# Shaping a minibinder against a cupin protein

The target, a cupin type-2 domain-containing protein from Actinomycetes: MSAPSLGQHVMVGKLPTTFEVLADQVADAYSVVRQIIPPAVLMLPHTHENEDQVAIVLRGHLGVLVGAREWTVGPGEIAVRPRGLVHSVWNATSEDVEILEITSPGGFEHYFVSMGDLTARDALAQAPQLAAEWRISQSPEIAARLAEQFGVAL

Our starting design, a 93-residue minibinder: NEEEKLKEKALKYLKENEKEAKELLEEIDEDDVSKEEYKKLKKALEKMDELFSKEFDSDNYEKDIEAFKKFIKENEDDYINFISLLAAVNRNI

Backbone model:
Amino acid sequence: MSAPSLGQHVMVGKLPTTFEVLADQVADAYSVVRQIIPPAVLMLPHTHENEDQVAIVLRGHLGVLVGAREWTVGPGEIAVRPRGLVHSVWNATSEDVEILEITSPGGFEHYFVSMGDLTARDALAQAPQLAAEWRISQSPEIAARLAEQFGVAL
Amino acid sequence: NEEEKLKEKALKYLKENEKEAKELLEEIDEDDVSKEEYKKLKKALEKMDELFSKEFDSDNYEKDIEAFKKFIKENEDDYINFISLLAAVNRNI
């Protein structure tokens, strides 16, 4: 159980992730992480009950799912991912994608740290419990469709 | 051709992930997950292992991609369970 720190680096799946703004700097209004999404990587489609997210693409072209909409987001462009809608991101290109991810309200950096603190063995049993505690539901069936459609994988 | 290279990279990820997940599942027991969940994950891994060991030809990725597409259509539930396993093990979200 580690506390998040500014500039901390964690892995979220295959995504190198850096904490750029912590919630305690902004009265819990939001947090910001920077992530790199390598070629062929897909993040598990999921739904937040409690968080809205905005992805700002710094470089590359990001595949995005929000609800039923799928599209590509390029440099300087933004994808809004409201709570209650399933969302996912992937990189169906040959270059790294780099994004800023803003999450509101703040505090989601604690989820990233808690998940990253799990060993692979503990994660098998505990990651679903941690997601449920944070009111995140997962959609692996959508992952299977996106993987086949775009040639990407977890 | 770039699209095919991306699919090859994705298949390599799946092969590597399946090997790691199989080794991990041999190390845990039913006390670490529910008995029903353990059984589902083990079945999913066995199906994926059958695909990689029996249907893939290391000299022909186009053939491997087509075998994988056919496998997914015929074994959808096991593939979905495999995806759930990978998400947990990789701490994907």

The site spans the target's loops near K14, A40 and S94, a largely helical stretch from Y111 to L130, and the region from P140 to the terminal L154. Names like these always mean target residues unless labelled as the binder's. Every structure here, and every gain, loss or tie, is a computed estimate, not a measurement.

## 1. Positions 24, 32, 80 and 91

We begin with L to G at position 24, D to N at 32, I to V at 80 and R to M at 91. The leucine, in the binder's first helix, rests against A120 and R121, and the loop aspartate pairs with R121. The isoleucine, in helix 4, meets P140 and E141. The arginine, in the binder's tail, lies against M115 and hydrogen-bonds to the L118 backbone.

Scoring these mutations suggests far poorer binding. Valine keeps its contacts, but glycine only grazes the target, and positions 32 and 91 let go. Losing both packing and a salt bridge around R121 probably contributes.

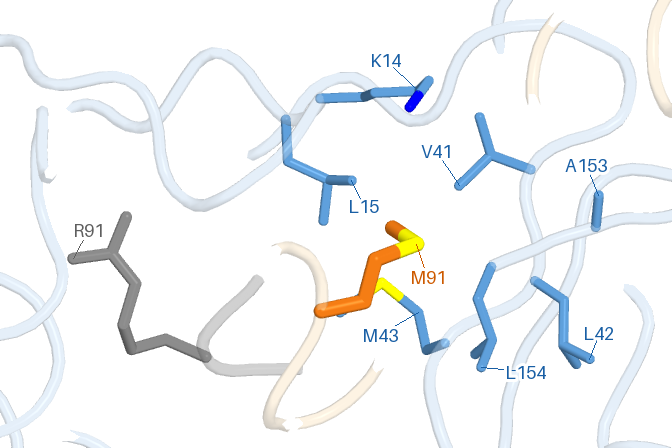
R to M at 91 near target V41 and M43, old binder overlaid on the new pose, with the old side chain gray, the new orange and target residues blue. Dashes in these pictures mark polar contacts in a single prediction; the text goes by what most predictions agree on, which may be fewer bonds.

## 2. Positions 6, 89 and 91

Next come L to Q at position 6, V to A at 89 and R to K at 91. The helix 1 leucine covers P39, A40 and A92, the helix 4 valine brushes L124, and the arginine's partners include A120.

Applied to the running best, this set is predicted to disfavor binding. Lysine retains most contacts but loses A120, alanine disengages, and glutamine hardly reaches the target, perhaps being too polar for that patch.

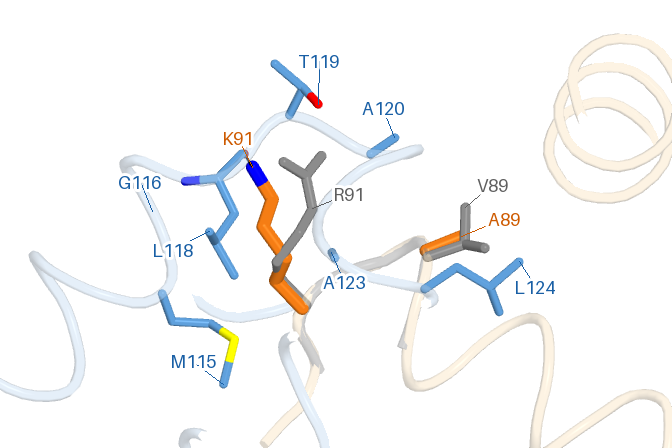
R to K at 91 and V to A at 89, near target M115, A120 and L124.

## 3. Positions 2 and 85

Now take E to V at position 2 and L to V at 85, helix residues that skim S94 and L124 respectively.

This variant's modelled binding is on par with the running best, which stays. Both valines remain peripheral, so little seems to be at stake.

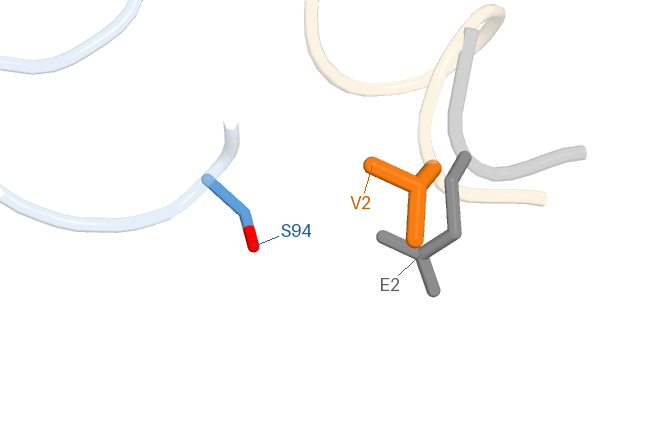
E to V at 2, beside target S94.

## 4. Positions 91 and 92

In the tail, we try R to F at position 91 and N to W at 92. The arginine bonds to G13 and L118, while the asparagine meets M43 and bonds to the L44 backbone.

In predicted binding, the advantage goes to the running best, by a wide margin. Phenylalanine keeps only M115, and tryptophan makes glancing contact. Bulk apparently fails to replace the lost hydrogen bonds.

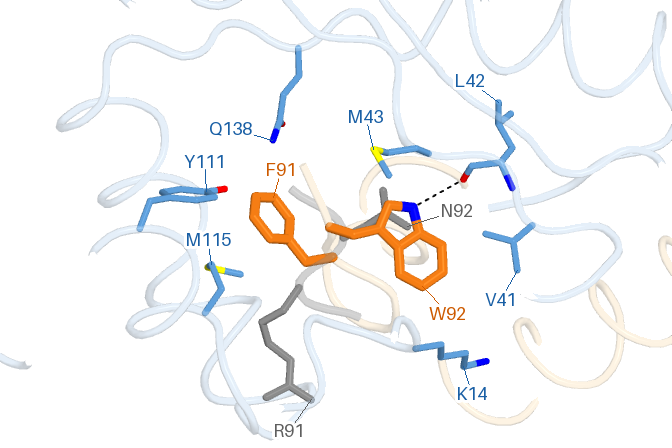
R to F at 91 and N to W at 92, near target M43 and M115.

## 5. Positions 9, 10, 83 and 90

Helix 1 takes K to M at position 9 and A to I at 10, where the originals meet A40 and V152 respectively. Helix 4 takes I to E at 83, against P140, and N to G at 90, which brushes L154.

Predicted affinity worsens sharply. No reliable pose emerges, so contacts cannot explain it, though a charge on a nonpolar contact and a helix-loosening glycine are suspects.

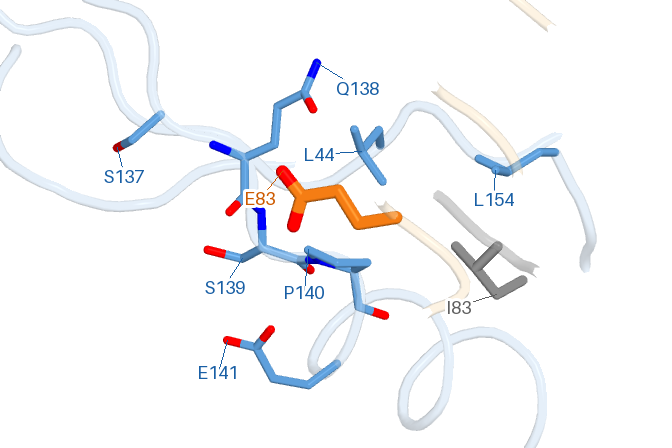
I to E at 83, overlaid on the earlier pose near target P140 and E141.

## 6. Positions 69 and 90

Consider K to R at position 69, in helix 3, and N to Q at 90. The lysine only just reaches E148, and the asparagine only just reaches L154.

Our model estimates that the pair boosts binding, so this becomes the running best. Arginine forms a salt bridge with E148, and glutamine lies against L154 and bonds to its backbone. Extra reach plausibly helps both.

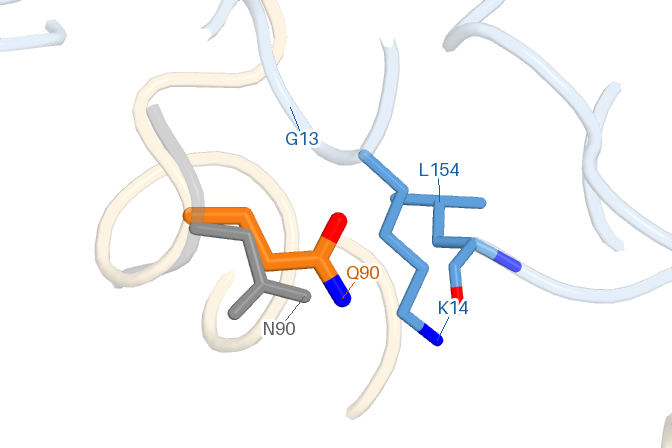
N to Q at 90, near target G13, K14 and L154.

## 7. Positions 6, 28 and 93

Here we have L to F at position 6, I to L at 28 and I to D at 93. The leucine covers P39, A40 and A92, the loop isoleucine meets R121 and L124, and the terminal isoleucine sits against L44, H46 and F108.

Scoring suggests better binding, and all three carry forward. Phenylalanine spreads across A40, A92, T93, S94 and G151. Position 28 keeps its partners and the aspartate largely withdraws, making the ring the likeliest contributor, though it is not tested alone.

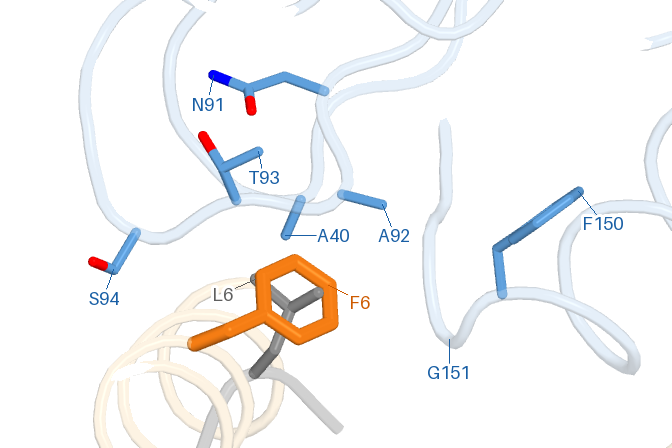
L to F at 6, near target A40, A92 and G151.

## 8. Positions 6, 14, 72 and 91

This design combines F to M at position 6, L to Y at 14, I to W at 72 and R to M at 91. The ring covers its broad patch, and the helix 1 leucine skims A153. The helix 3 isoleucine fits against A144, A147 and E148, and the arginine meets M115.

Together they are predicted to disfavor binding strongly. Without a dependable pose, we cannot assign the cause.

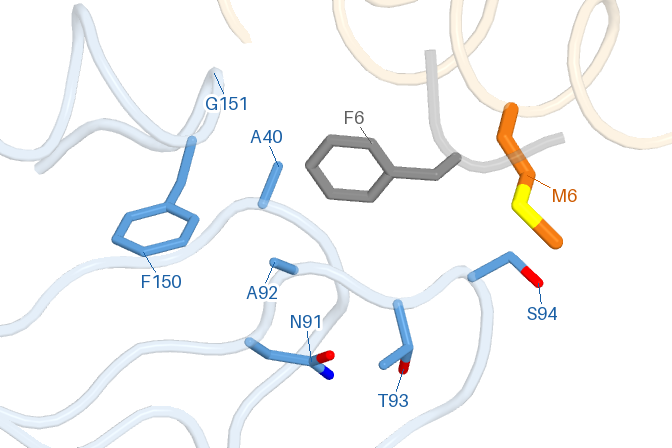
F to M at 6, overlaid on the earlier pose near target A92 and G151.

## 9. Positions 6 and 10

Now for F to L at position 6 and A to V at 10. Both originals face A40 and G151, the alanine only lightly.

Modelled binding is much weaker than that of the running best, and the pose is uncertain. Leucine served in the starting design, so the valine or the changed surroundings may share responsibility.

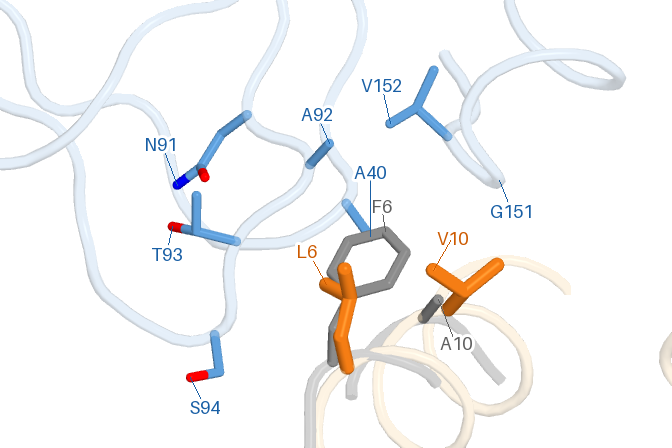
F to L at 6 and A to V at 10, near target A40 and G151.

## 10. Positions 17, 68, 92 and 93

We make N to Q at position 17, F to Y at 68, N to M at 92 and D to L at 93. The helix 1 asparagine bonds to L154, and the helix 3 phenylalanine meets A147. In the tail, asparagine now rests on T119 and A120, while aspartate grazes G13.

The predicted advantage goes to the variant, our new running best. Glutamine adds a bond to K14, and tyrosine bonds to the V152 backbone. Methionine meets M43 and L154, and leucine settles among M115, A123, A127 and L130. Burying that nonpolar surface probably helps, but the four share the credit.

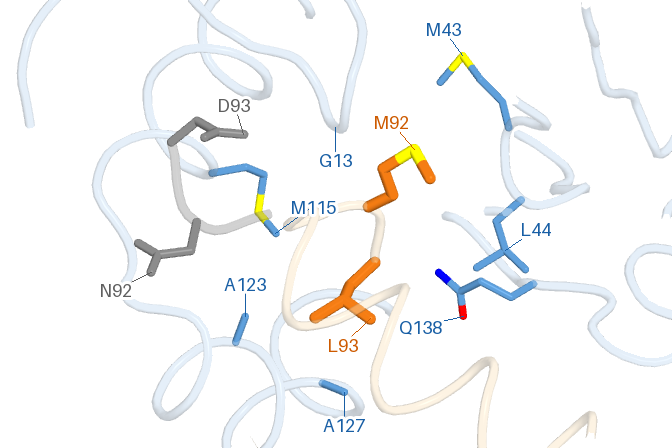
D to L at 93 and N to M at 92, near target M43, M115 and A127, old binder overlaid on the new pose.

## 11. Positions 10, 83 and 91

Next are A to L at position 10, I to L at 83 and R to D at 91. The alanine skims A40, the isoleucine meets A143 and L154, and the arginine lies along M115 and L118 to A120.

Computed affinity falls steeply. Both leucines add contacts, but aspartate abandons the arginine's patch, probably lacking the length and the hydrogen-bond donor needed there.

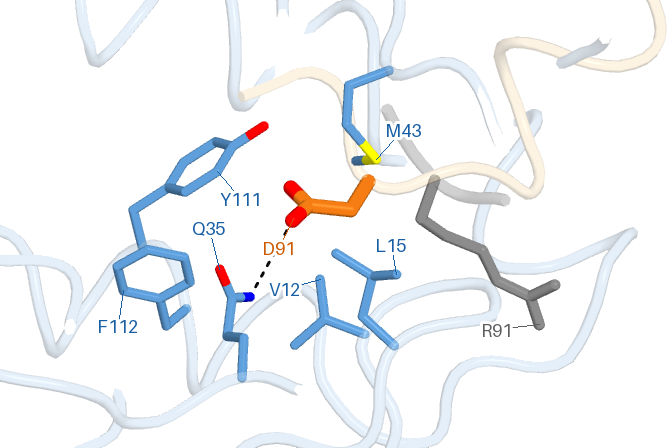
R to D at 91, near target M43 and Y111, old binder overlaid on the new pose.

## 12. Positions 84 and 90

In helix 4, take S to D at position 84 and Q to N at 90. The serine brushes L124, while the glutamine engages G13, K14 and L154.

Our model estimates essentially unchanged binding, and the running best stands. Aspartate stays peripheral and asparagine loses the hydrogen bonds, suggesting that they are dispensable here.

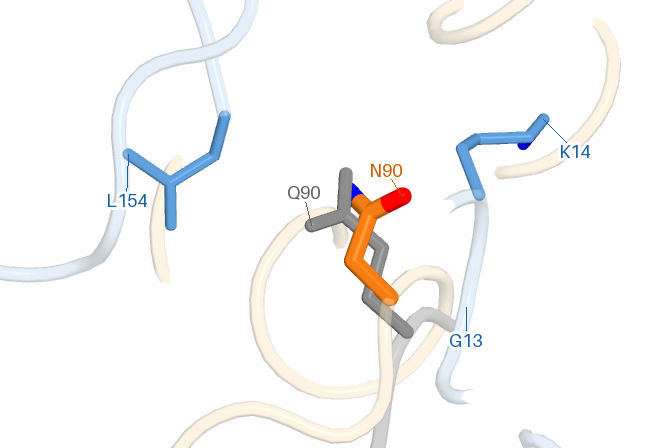
Q to N at 90, near target G13, K14 and L154.

## 13. Positions 28, 69 and 93

Consider L to Q at position 28, R to H at 69 and L to V at 93. The originals meet L124, E148 and the M115 patch, respectively.

Scoring suggests far poorer binding. Glutamine gains a bond to R121, but histidine loses the one to E148, and valine moves to H46. Vacating the leucine's patch is a plausible cost.

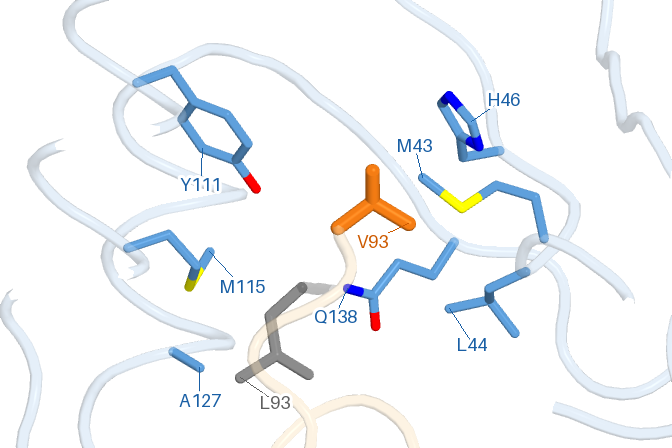
L to V at 93, near target H46, M115 and A127.

## 14. Positions 6, 13 and 93

Now we try F to L at position 6, Y to R at 13 and L to I at 93. The ring spans A40 to G151, the helix 1 tyrosine covers K14, A40, V41, A153 and L154, and the leucine occupies the M115 patch.

This set is predicted to disfavor binding heavily. Position 6 keeps company only with P39, arginine retains just a bond to L154, and isoleucine moves toward H46 and F108. Losing both aromatic surfaces likely matters.

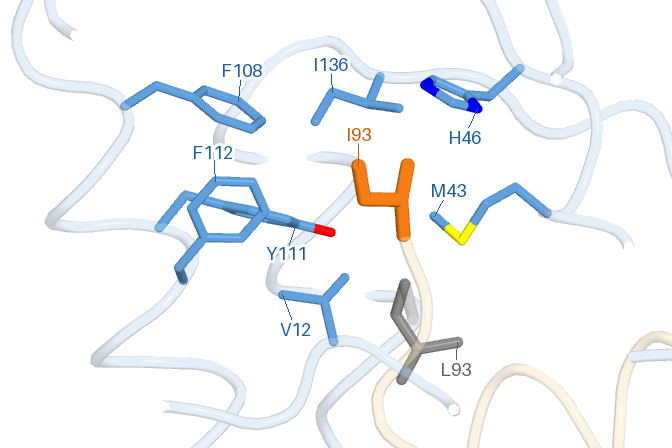
L to I at 93, near target H46 and F108, old binder overlaid on the new pose.

## 15. Positions 32, 68, 85 and 87

The mutations are D to Q at position 32, Y to L at 68, L to F at 85 and A to E at 87. The aspartate pairs with R121 and the tyrosine bonds to V152. The other two, in helix 4, skim L124 and L44 respectively.

Modelled binding is far weaker than that of the running best. No trustworthy pose explains why, although the mutations remove a salt-bridging charge and the tyrosine hydroxyl.

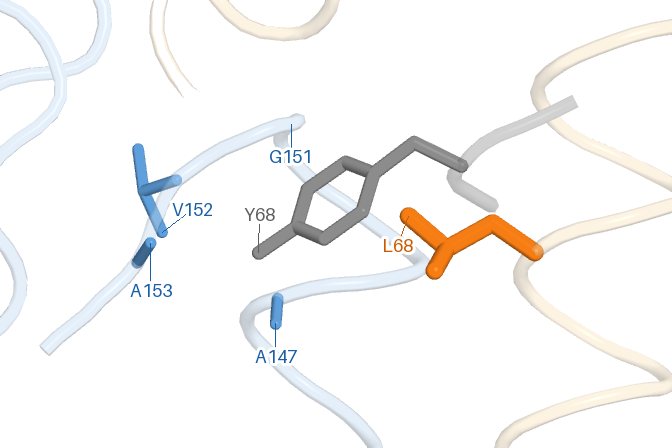
Y to L at 68, near target G151 and V152.

## 16. Positions 6, 13, 85 and 86

Take F to M at position 6, Y to R at 13, L to A at 85 and L to N at 86. Both rings cover A40, while the helix 4 leucines brush L124 and rest on L154, respectively.

The predicted advantage goes to the running best. Methionine meets only P39 and S94, alanine stays marginal and asparagine disengages. Arginine bonds to A153 and L154 but leaves A40 and V41, so polar bonds seemingly fail to repay lost packing.

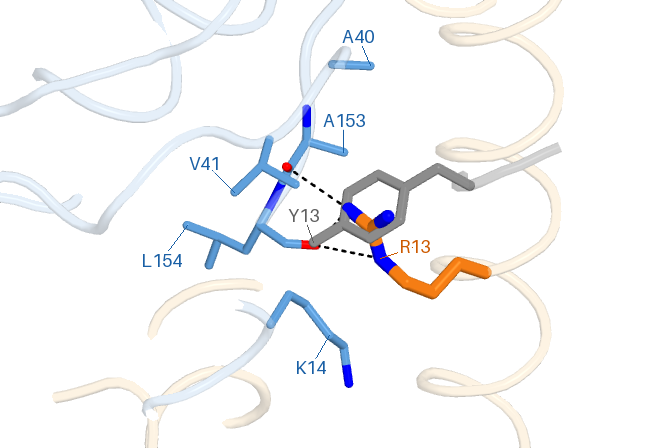
Y to R at 13, near target K14, A40 and L154.

## 17. Positions 13, 65 and 91

Here are Y to I at position 13, I to H at 65 and R to W at 91. The tyrosine bonds to L154, the helix 3 isoleucine grazes G151, and the arginine bonds to L118.

Predicted affinity worsens. Histidine gains a bond to G151, but position 13 loses L154, and tryptophan leaves L118 for V12 and G13. The pose also shifts, which blurs any single explanation.

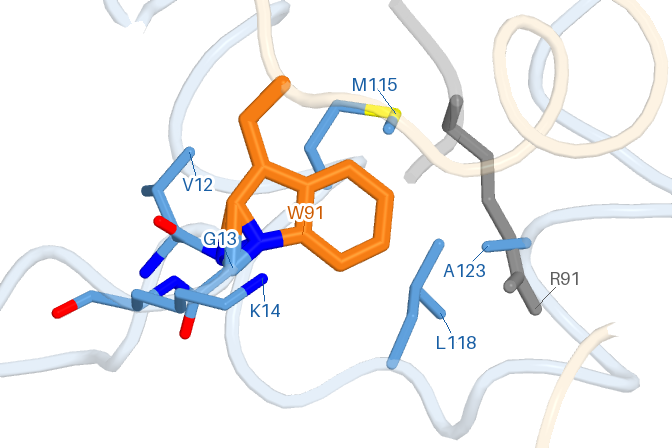
R to W at 91, near target V12, G13 and M115, old binder overlaid on the new pose.

## What this target wants

The overall best is design 10, with a confidently modelled interface and far better predicted binding than the start: NEEEKFKEKALKYLKEQEKEAKELLEELDEDDVSKEEYKKLKKALEKMDELFSKEFDSDNYEKDIEAYRKFIKENEDDYINFISLLAAVQRML

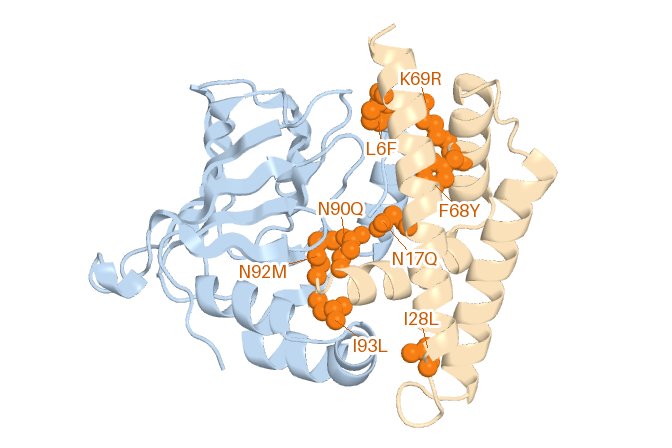
The final complex, target pale blue and binder pale orange, with side chains that differ from the start as orange spheres.

Mutations always come in groups, so preferences at single positions are inferences. The predictions favor the binder's aromatic F6 and Y13 over the target's A40 region, and its L93 against the nonpolar M115 patch. They favor keeping the binder's R91, since every design that replaces it fares worse.

Around the target's R121, they favor the binder's nonpolar L24 and acidic D32. Toward the target's C-terminus, the binder's Q17, Y68 and R69 supply hydrogen bonds to exposed backbone, while its I72, I83, L86 and M92 provide packing. Binder positions 2, 84, 85 and 90 appear more forgiving.

The predictions argue against giving up either ring in helix 1, enlarging the binder's A10, neutralizing its D32, or swapping its L93 for valine or isoleucine.